Side-chain changes in a minibinder against an SRPBCC domain-containing protein

The target was an SRPBCC domain-containing protein with this sequence: MRTIDTSIVIEAPPQAVWDVLADFAGYAEWNPFIVRAEGEAVAGSVLSLHIRPPGGAGMTHHPTVLVAEPARHLRWLGKVAIPGLLAARHDFILEPHGQGTLVRHREVFTGLLVPFLRRTLRRTEEGFAALNAALKERAERRG

The starting minibinder had this sequence: SPPPTLDDVTDRFFVKLFNSGVDRANPELGALLMLALLQWLVDNGPDAGDDPDAAARLRAELRRRRAARGGRRIPTEDFLAWVYSDD

All structures and binding outcomes described here were computed, and none was measured.

The first variant carried R65->Q in binder helix 3, where the arginine hydrogen-bonded to the backbone of target P83. Far tighter binding was computed for this mutation. The glutamine gave up that bond and lay against target I82, while binder L38 gained contact with target L85. A shorter, uncharged side chain probably suited this hydrophobic target loop better. The variant became the current lead.

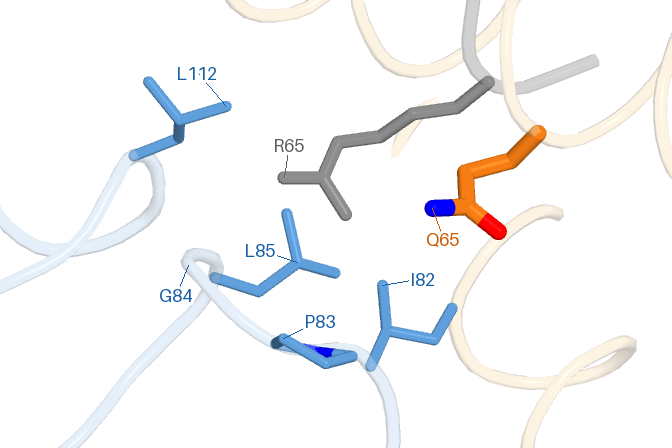
R65->Q near target I82, P83 and L85, with the old side chain in gray, the new one in orange and target residues in blue. The close-ups each come from a single predicted structure, whose polar contacts are dashed; the text goes by what most predictions agree on, which may be fewer bonds.

N19->L, in helix 1, replaced an asparagine that hydrogen-bonded to the backbone of target G58 and T60. Its predicted effect, relative to the current lead, was a large reduction in binding. The leucine only grazed target G58. Although similar in size to asparagine, its side chain cannot form hydrogen bonds, which likely explained the loss. The binder kept N19.

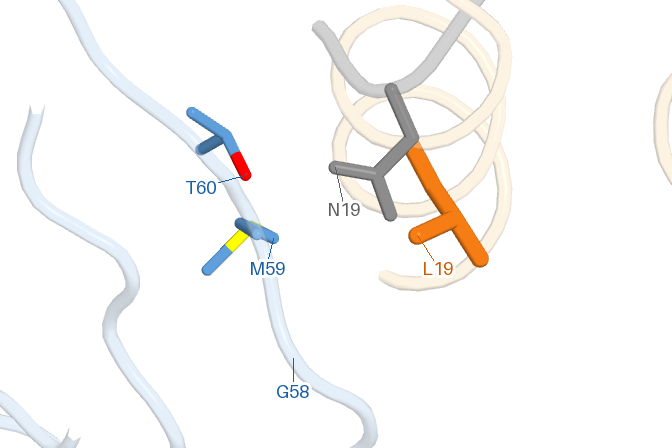
N19->L beside target G58, M59 and T60.

The next variant paired L38->I in helix 2 with Q65->A. The leucine had touched target L85 and L113, and the glutamine target I82. Bearing both mutations, the binder was predicted to bind less strongly than the current lead. The isoleucine kept only target L85, and the alanine made no lasting contact. Either the altered branching or the shortened side chain could have been responsible, and neither mutation was kept.

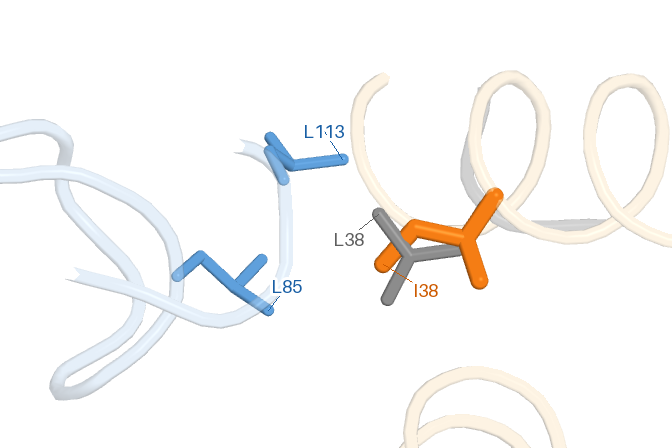
L38->I with target L85 and L113.

L38->F alone put an aromatic ring in place of the same leucine against target L85 and L113. Computed binding was far weaker than for the current lead, which stayed in place. The phenylalanine still reached both residues, but binder L58 lost contact with target L112. The ring may have been too bulky to fit without disturbing its neighbors.

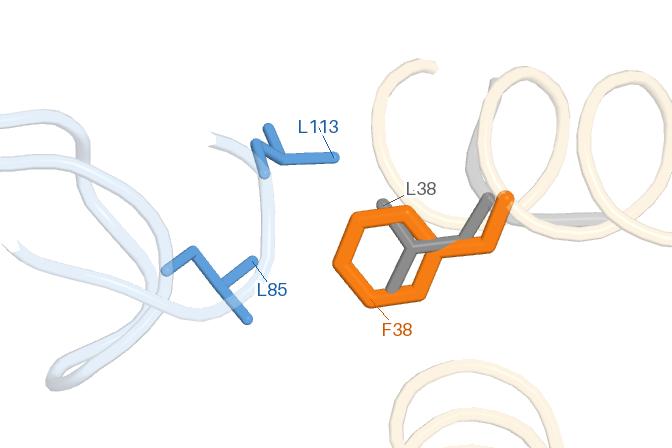
L38->F with target L85 and L113.

L38->F was then combined with D7->T in helix 1, where the aspartate rested against target R119 and shared a backbone hydrogen bond with it. Relative to the current lead, the pair greatly reduced predicted binding and was dropped. The threonine still touched target R119, without the hydrogen bond. Binder L6 lost target F116, and binder L58 again lost target L112. Since the phenylalanine was already so costly alone, the result said little about threonine.

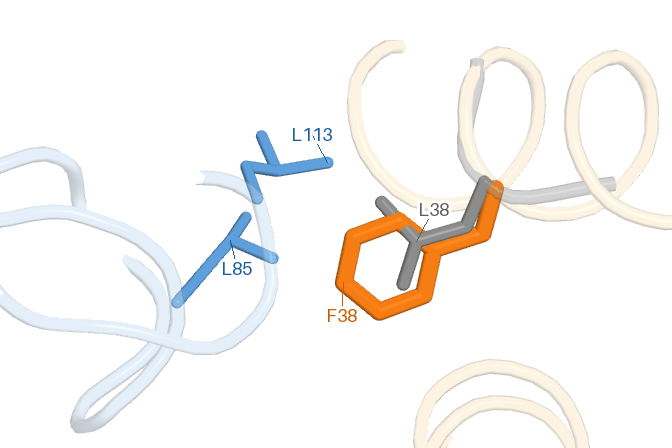
L38->F in the double variant, beside target L85 and L113.

F14->Y in helix 1 came with A54->Y in helix 3. The phenylalanine had contacted target L86, and the alanine target P115 and F116. With both tyrosines, the binder was expected to bind less strongly than the current lead. Yet binder Y14 reached target M59, H61, L86, L117 and T120, and binder Y54 added a hydrogen bond to the backbone of target L112. These richer contacts did not explain the decline, though crowding or burial of a polar hydroxyl might have contributed. Both mutations were set aside.

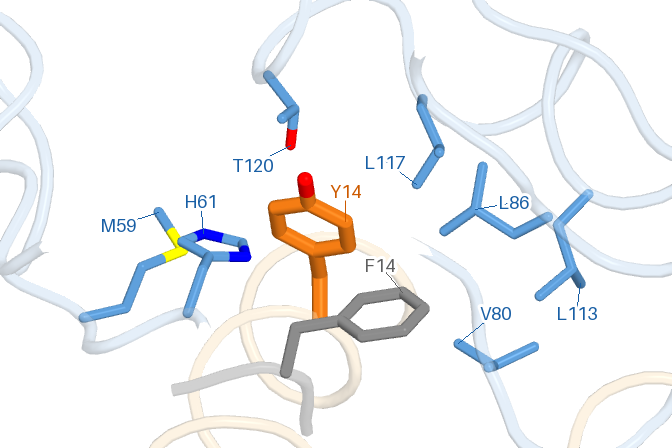
F14->Y among target M59, H61, L86, L117 and T120.

M34->E and A48->D placed acidic residues in helix 2. The methionine had sat against target V80, I82 and L85, and the alanine against target F116. The computed result was essentially unaltered binding. The glutamate kept the methionine's partners and hydrogen-bonded to the backbone of target A81 and I82, while the aspartate had no regular partner. Gains and losses may have cancelled, and the current lead stood.

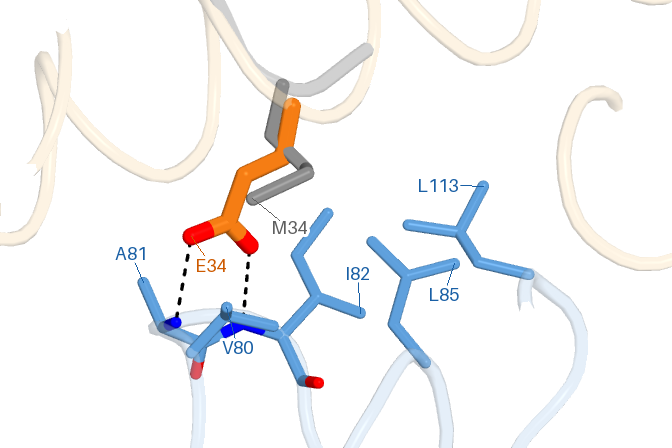
M34->E beside target V80, A81, I82 and L85.

L17->Y changed a helix 1 leucine that had no consistent contact with the target. Relative to the current lead, it did essentially nothing to predicted binding. The tyrosine brushed target V80 and A81, perhaps too lightly to matter, and the variant was not adopted.

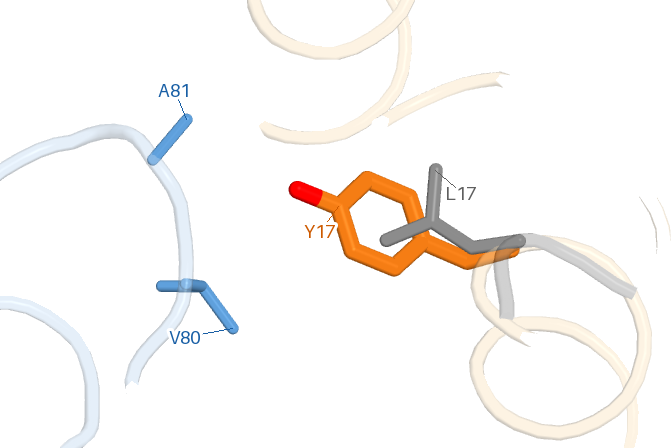
L17->Y near target V80 and A81.

T10->V in helix 1 was paired with A55->I in helix 3. The threonine had lightly touched target F116 and L117, and the alanine had just reached F116. Bearing these mutations, the binder was predicted to bind more strongly. The valine's contacts remained faint, while the isoleucine settled against target F116. Both changes added nonpolar surface near a hydrophobic patch, a plausible benefit, although neither was tested alone. This variant, which retained binder Q65, became the current lead.

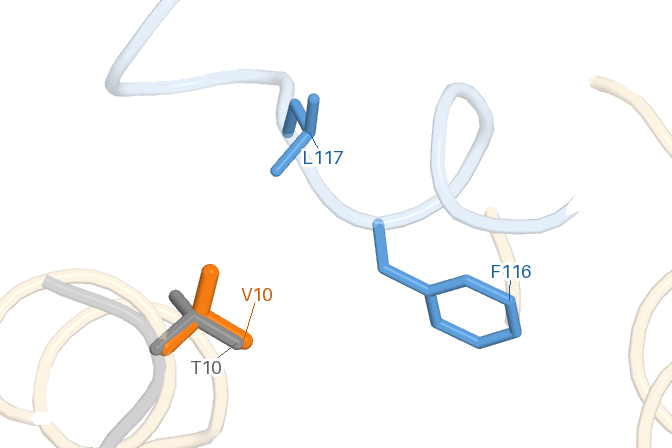
T10->V near target F116 and L117.

L35->Y and A48->E altered helix 2, where the leucine leaned on target I82 and the alanine skimmed target P115. Weaker binding than the current lead's was computed for the pair. The tyrosine hardly reached target I82, the glutamate found no stable partner, and binder L38 lost target L85 and L113. Looser hydrophobic packing along the helix was a likely cause, and neither mutation was carried forward.

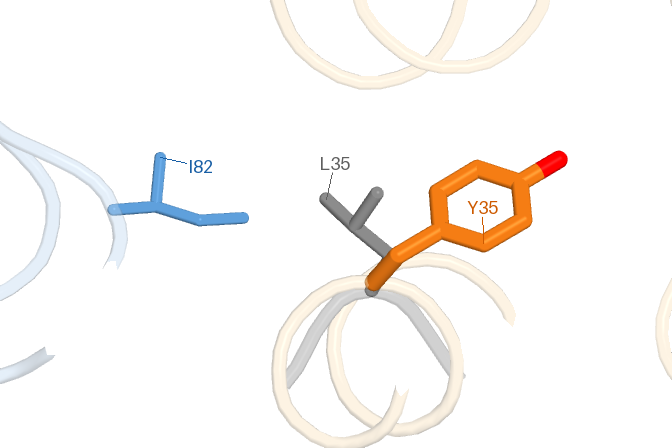
L35->Y beside target I82.

F18->Y in helix 1 was combined with the reversion Q65->R. The phenylalanine had rested on target H61, and the glutamine on target I82. The predicted effect was a steep drop in binding from the current lead. The tyrosine touched target M59 as well as H61, and the arginine returned to the backbone of target P83. The drop agreed with the earlier preference for glutamine over arginine, but the tyrosine's share was unknown. The variant was discarded.

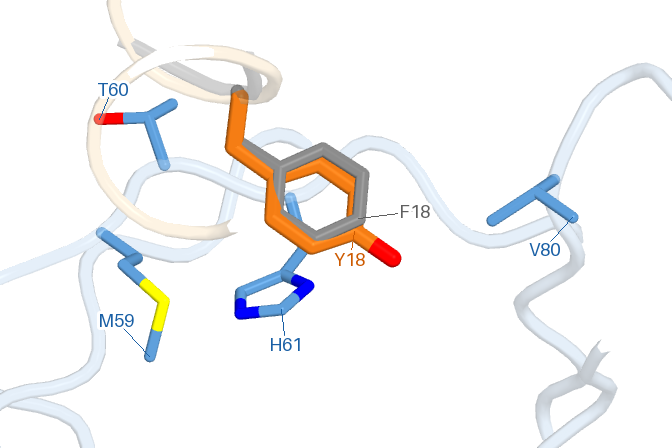
F18->Y near target M59, T60 and H61.

T5->S changed a loop residue with no persistent target contact, and L38->A trimmed the leucine lying against target L85 and L113. Carrying both, the binder was modelled to bind with about the same strength, so the current lead remained. Neither new residue engaged the target, and binder L58 shifted from target L112 to L113, possibly compensating. Binder position 38 apparently tolerated lost bulk much better than an added ring.

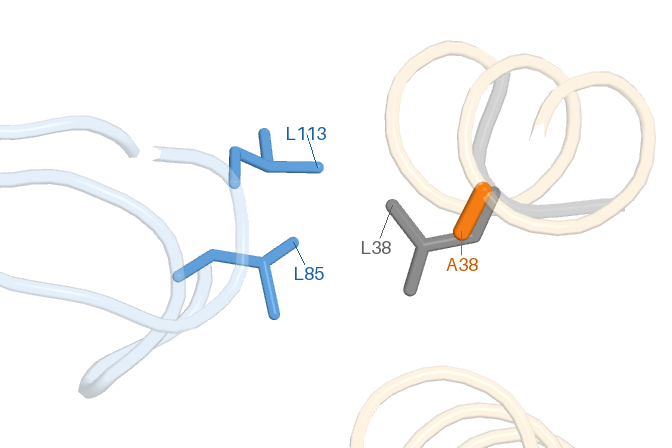
L38->A with target L85 and L113.

R24->D reversed the charge of a loop residue touching target H62, while L41->Y enlarged a helix 2 residue touching target F116. Far weaker binding than the current lead's was computed for this variant, and it was dropped. The aspartate scarcely reached target H62. The tyrosine stayed on target F116, but binder A54 lost that residue and binder R57 lost target L112. The charge reversal, crowding around the tyrosine, or both could have contributed.

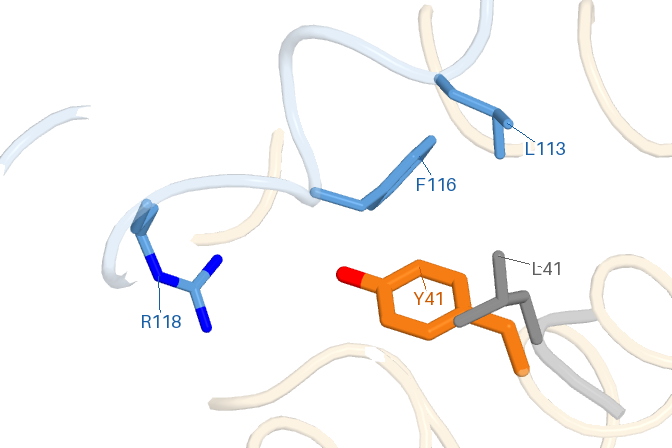
L41->Y near target L113, F116 and R118.

G45->W replaced a helix 2 glycine with no regular target partner, and Q65->V replaced the glutamine against target I82. Together they reduced predicted binding relative to the current lead. The tryptophan reached target F116, whereas the valine only brushed target I82. Valine may have been too short, as alanine may have been earlier, but a cost from the large tryptophan could not be excluded. Neither was kept.

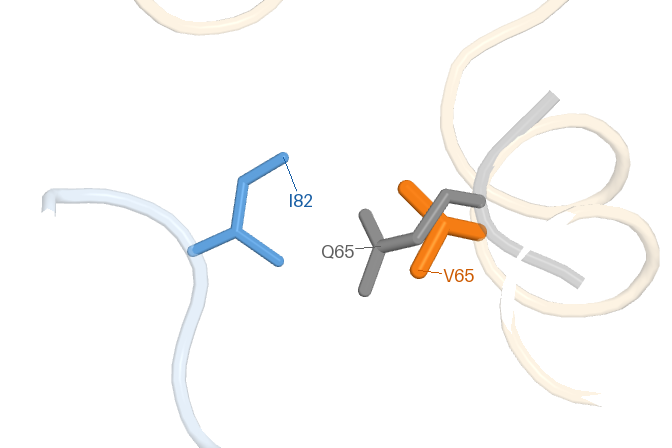
Q65->V beside target I82.

R24->Q came with L37->Y in helix 2. The arginine had lain against target H62, and the leucine had grazed target L113. Bearing the pair, the binder was expected to bind less strongly than the current lead. The glutamine hydrogen-bonded to target H62 and the tyrosine met target L113 more fully. However, binder L6 lost target F116, and binder D11 lost a hydrogen bond to target T120. These helix 1 losses may have outweighed the local gains, and the variant was set aside.

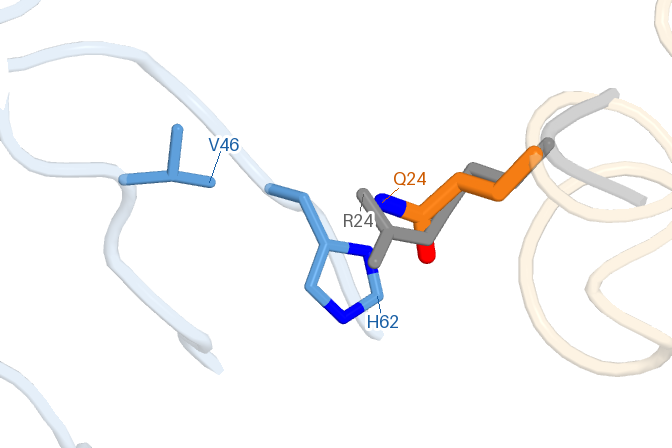
R24->Q near target V46 and H62.

L17->Y was tried again, now with the loop mutation D50->I. The leucine still lacked a consistent partner, and the aspartate made only glancing contact with target R2. Tighter binding was computed for this combination, which became the current lead. The tyrosine skimmed target A81 and the isoleucine lay against target F116. Target R118 gained a salt bridge with binder D7 and a backbone hydrogen bond with binder A48, although binder L6 and A54 lost target F116 and binder A31 lost target I82. Because L17->Y had been neutral on an earlier lead, the hydrophobic isoleucine seemed the likelier contributor, but it was not tested alone.

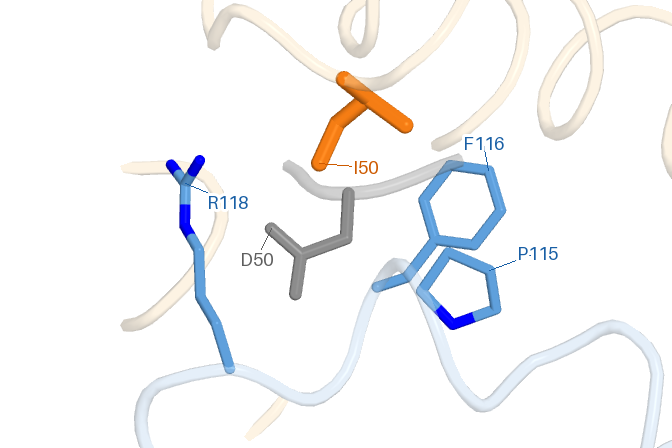
D50->I near target P115, F116 and R118, with the old binder laid onto the new pose.

D8->E lengthened a helix 1 aspartate that formed a salt bridge with target R119, and E77->D shortened a helix 4 glutamate that did not engage the target. Relative to the current lead, the variant reduced predicted binding. Binder E8 only grazed target R119, binder D7 lost its backbone hydrogen bond to that arginine, and binder D77 remained unengaged. Side-chain length may have mattered for the salt bridge, though an indirect effect from helix 4 was possible. Neither mutation was kept.

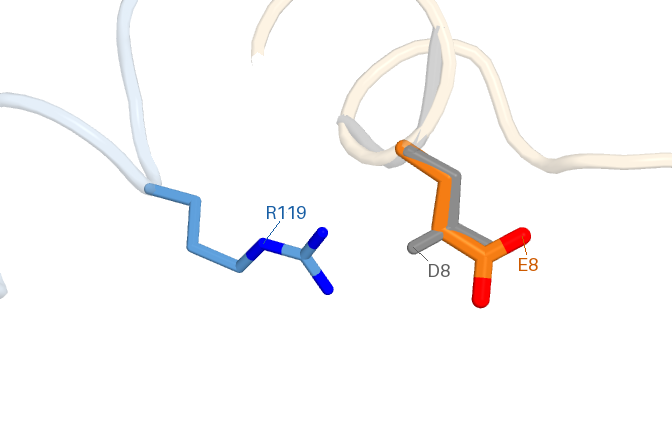
D8->E beside target R119.

The best design overall carried R65->Q, T10->V, A55->I, L17->Y and D50->I. It was predicted to bind far better than the starting design, and its interface was modelled with confidence.

Its sequence was: SPPPTLDDVVDRFFVKYFNSGVDRANPELGALLMLALLQWLVDNGPDAGIDPDAIARLRAELRRQRAARGGRRIPTEDFLAWVYSDD

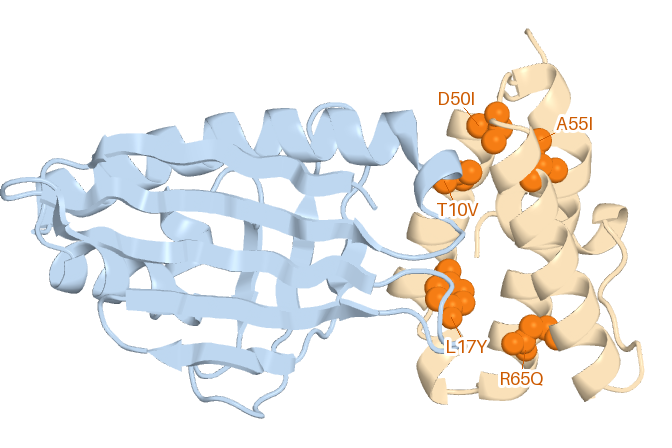
The whole final complex, with the target in pale blue, the binder in pale orange and the side chains that differ from the start as orange spheres.

Against this target, the predictions favored a binder that covered the hydrophobic regions with mostly aliphatic side chains. Binder L41, I50, I55 and L58 gathered around target F116, with binder V10 nearby. Binder M34, L35 and L38 covered the target loop from V80 to L85, where neutral glutamine at binder position 65 was strongly preferred to arginine. In helix 1, binder F14, V15 and F18 supplied nonpolar contacts to target L86, M59 and H61, respectively.

The favored designs also kept well-matched polar residues. Binder N19 offered an amide to the backbone of target G58 and T60, and binder R24 met target H62. Aspartates at binder positions 7, 8 and 11 paired with target R118, R119 and R123.

The clearest things to avoid in the binder were leucine at 19, phenylalanine at 38 and arginine at 65. On the weaker evidence of paired mutations, the predictions also disfavored replacing binder R24, lengthening D8, shortening Q65, and placing tyrosine at 14, 35, 37, 41 or 54 or tryptophan at 45. Large rings often added contacts without improving predicted binding, so fit appeared to matter more than size.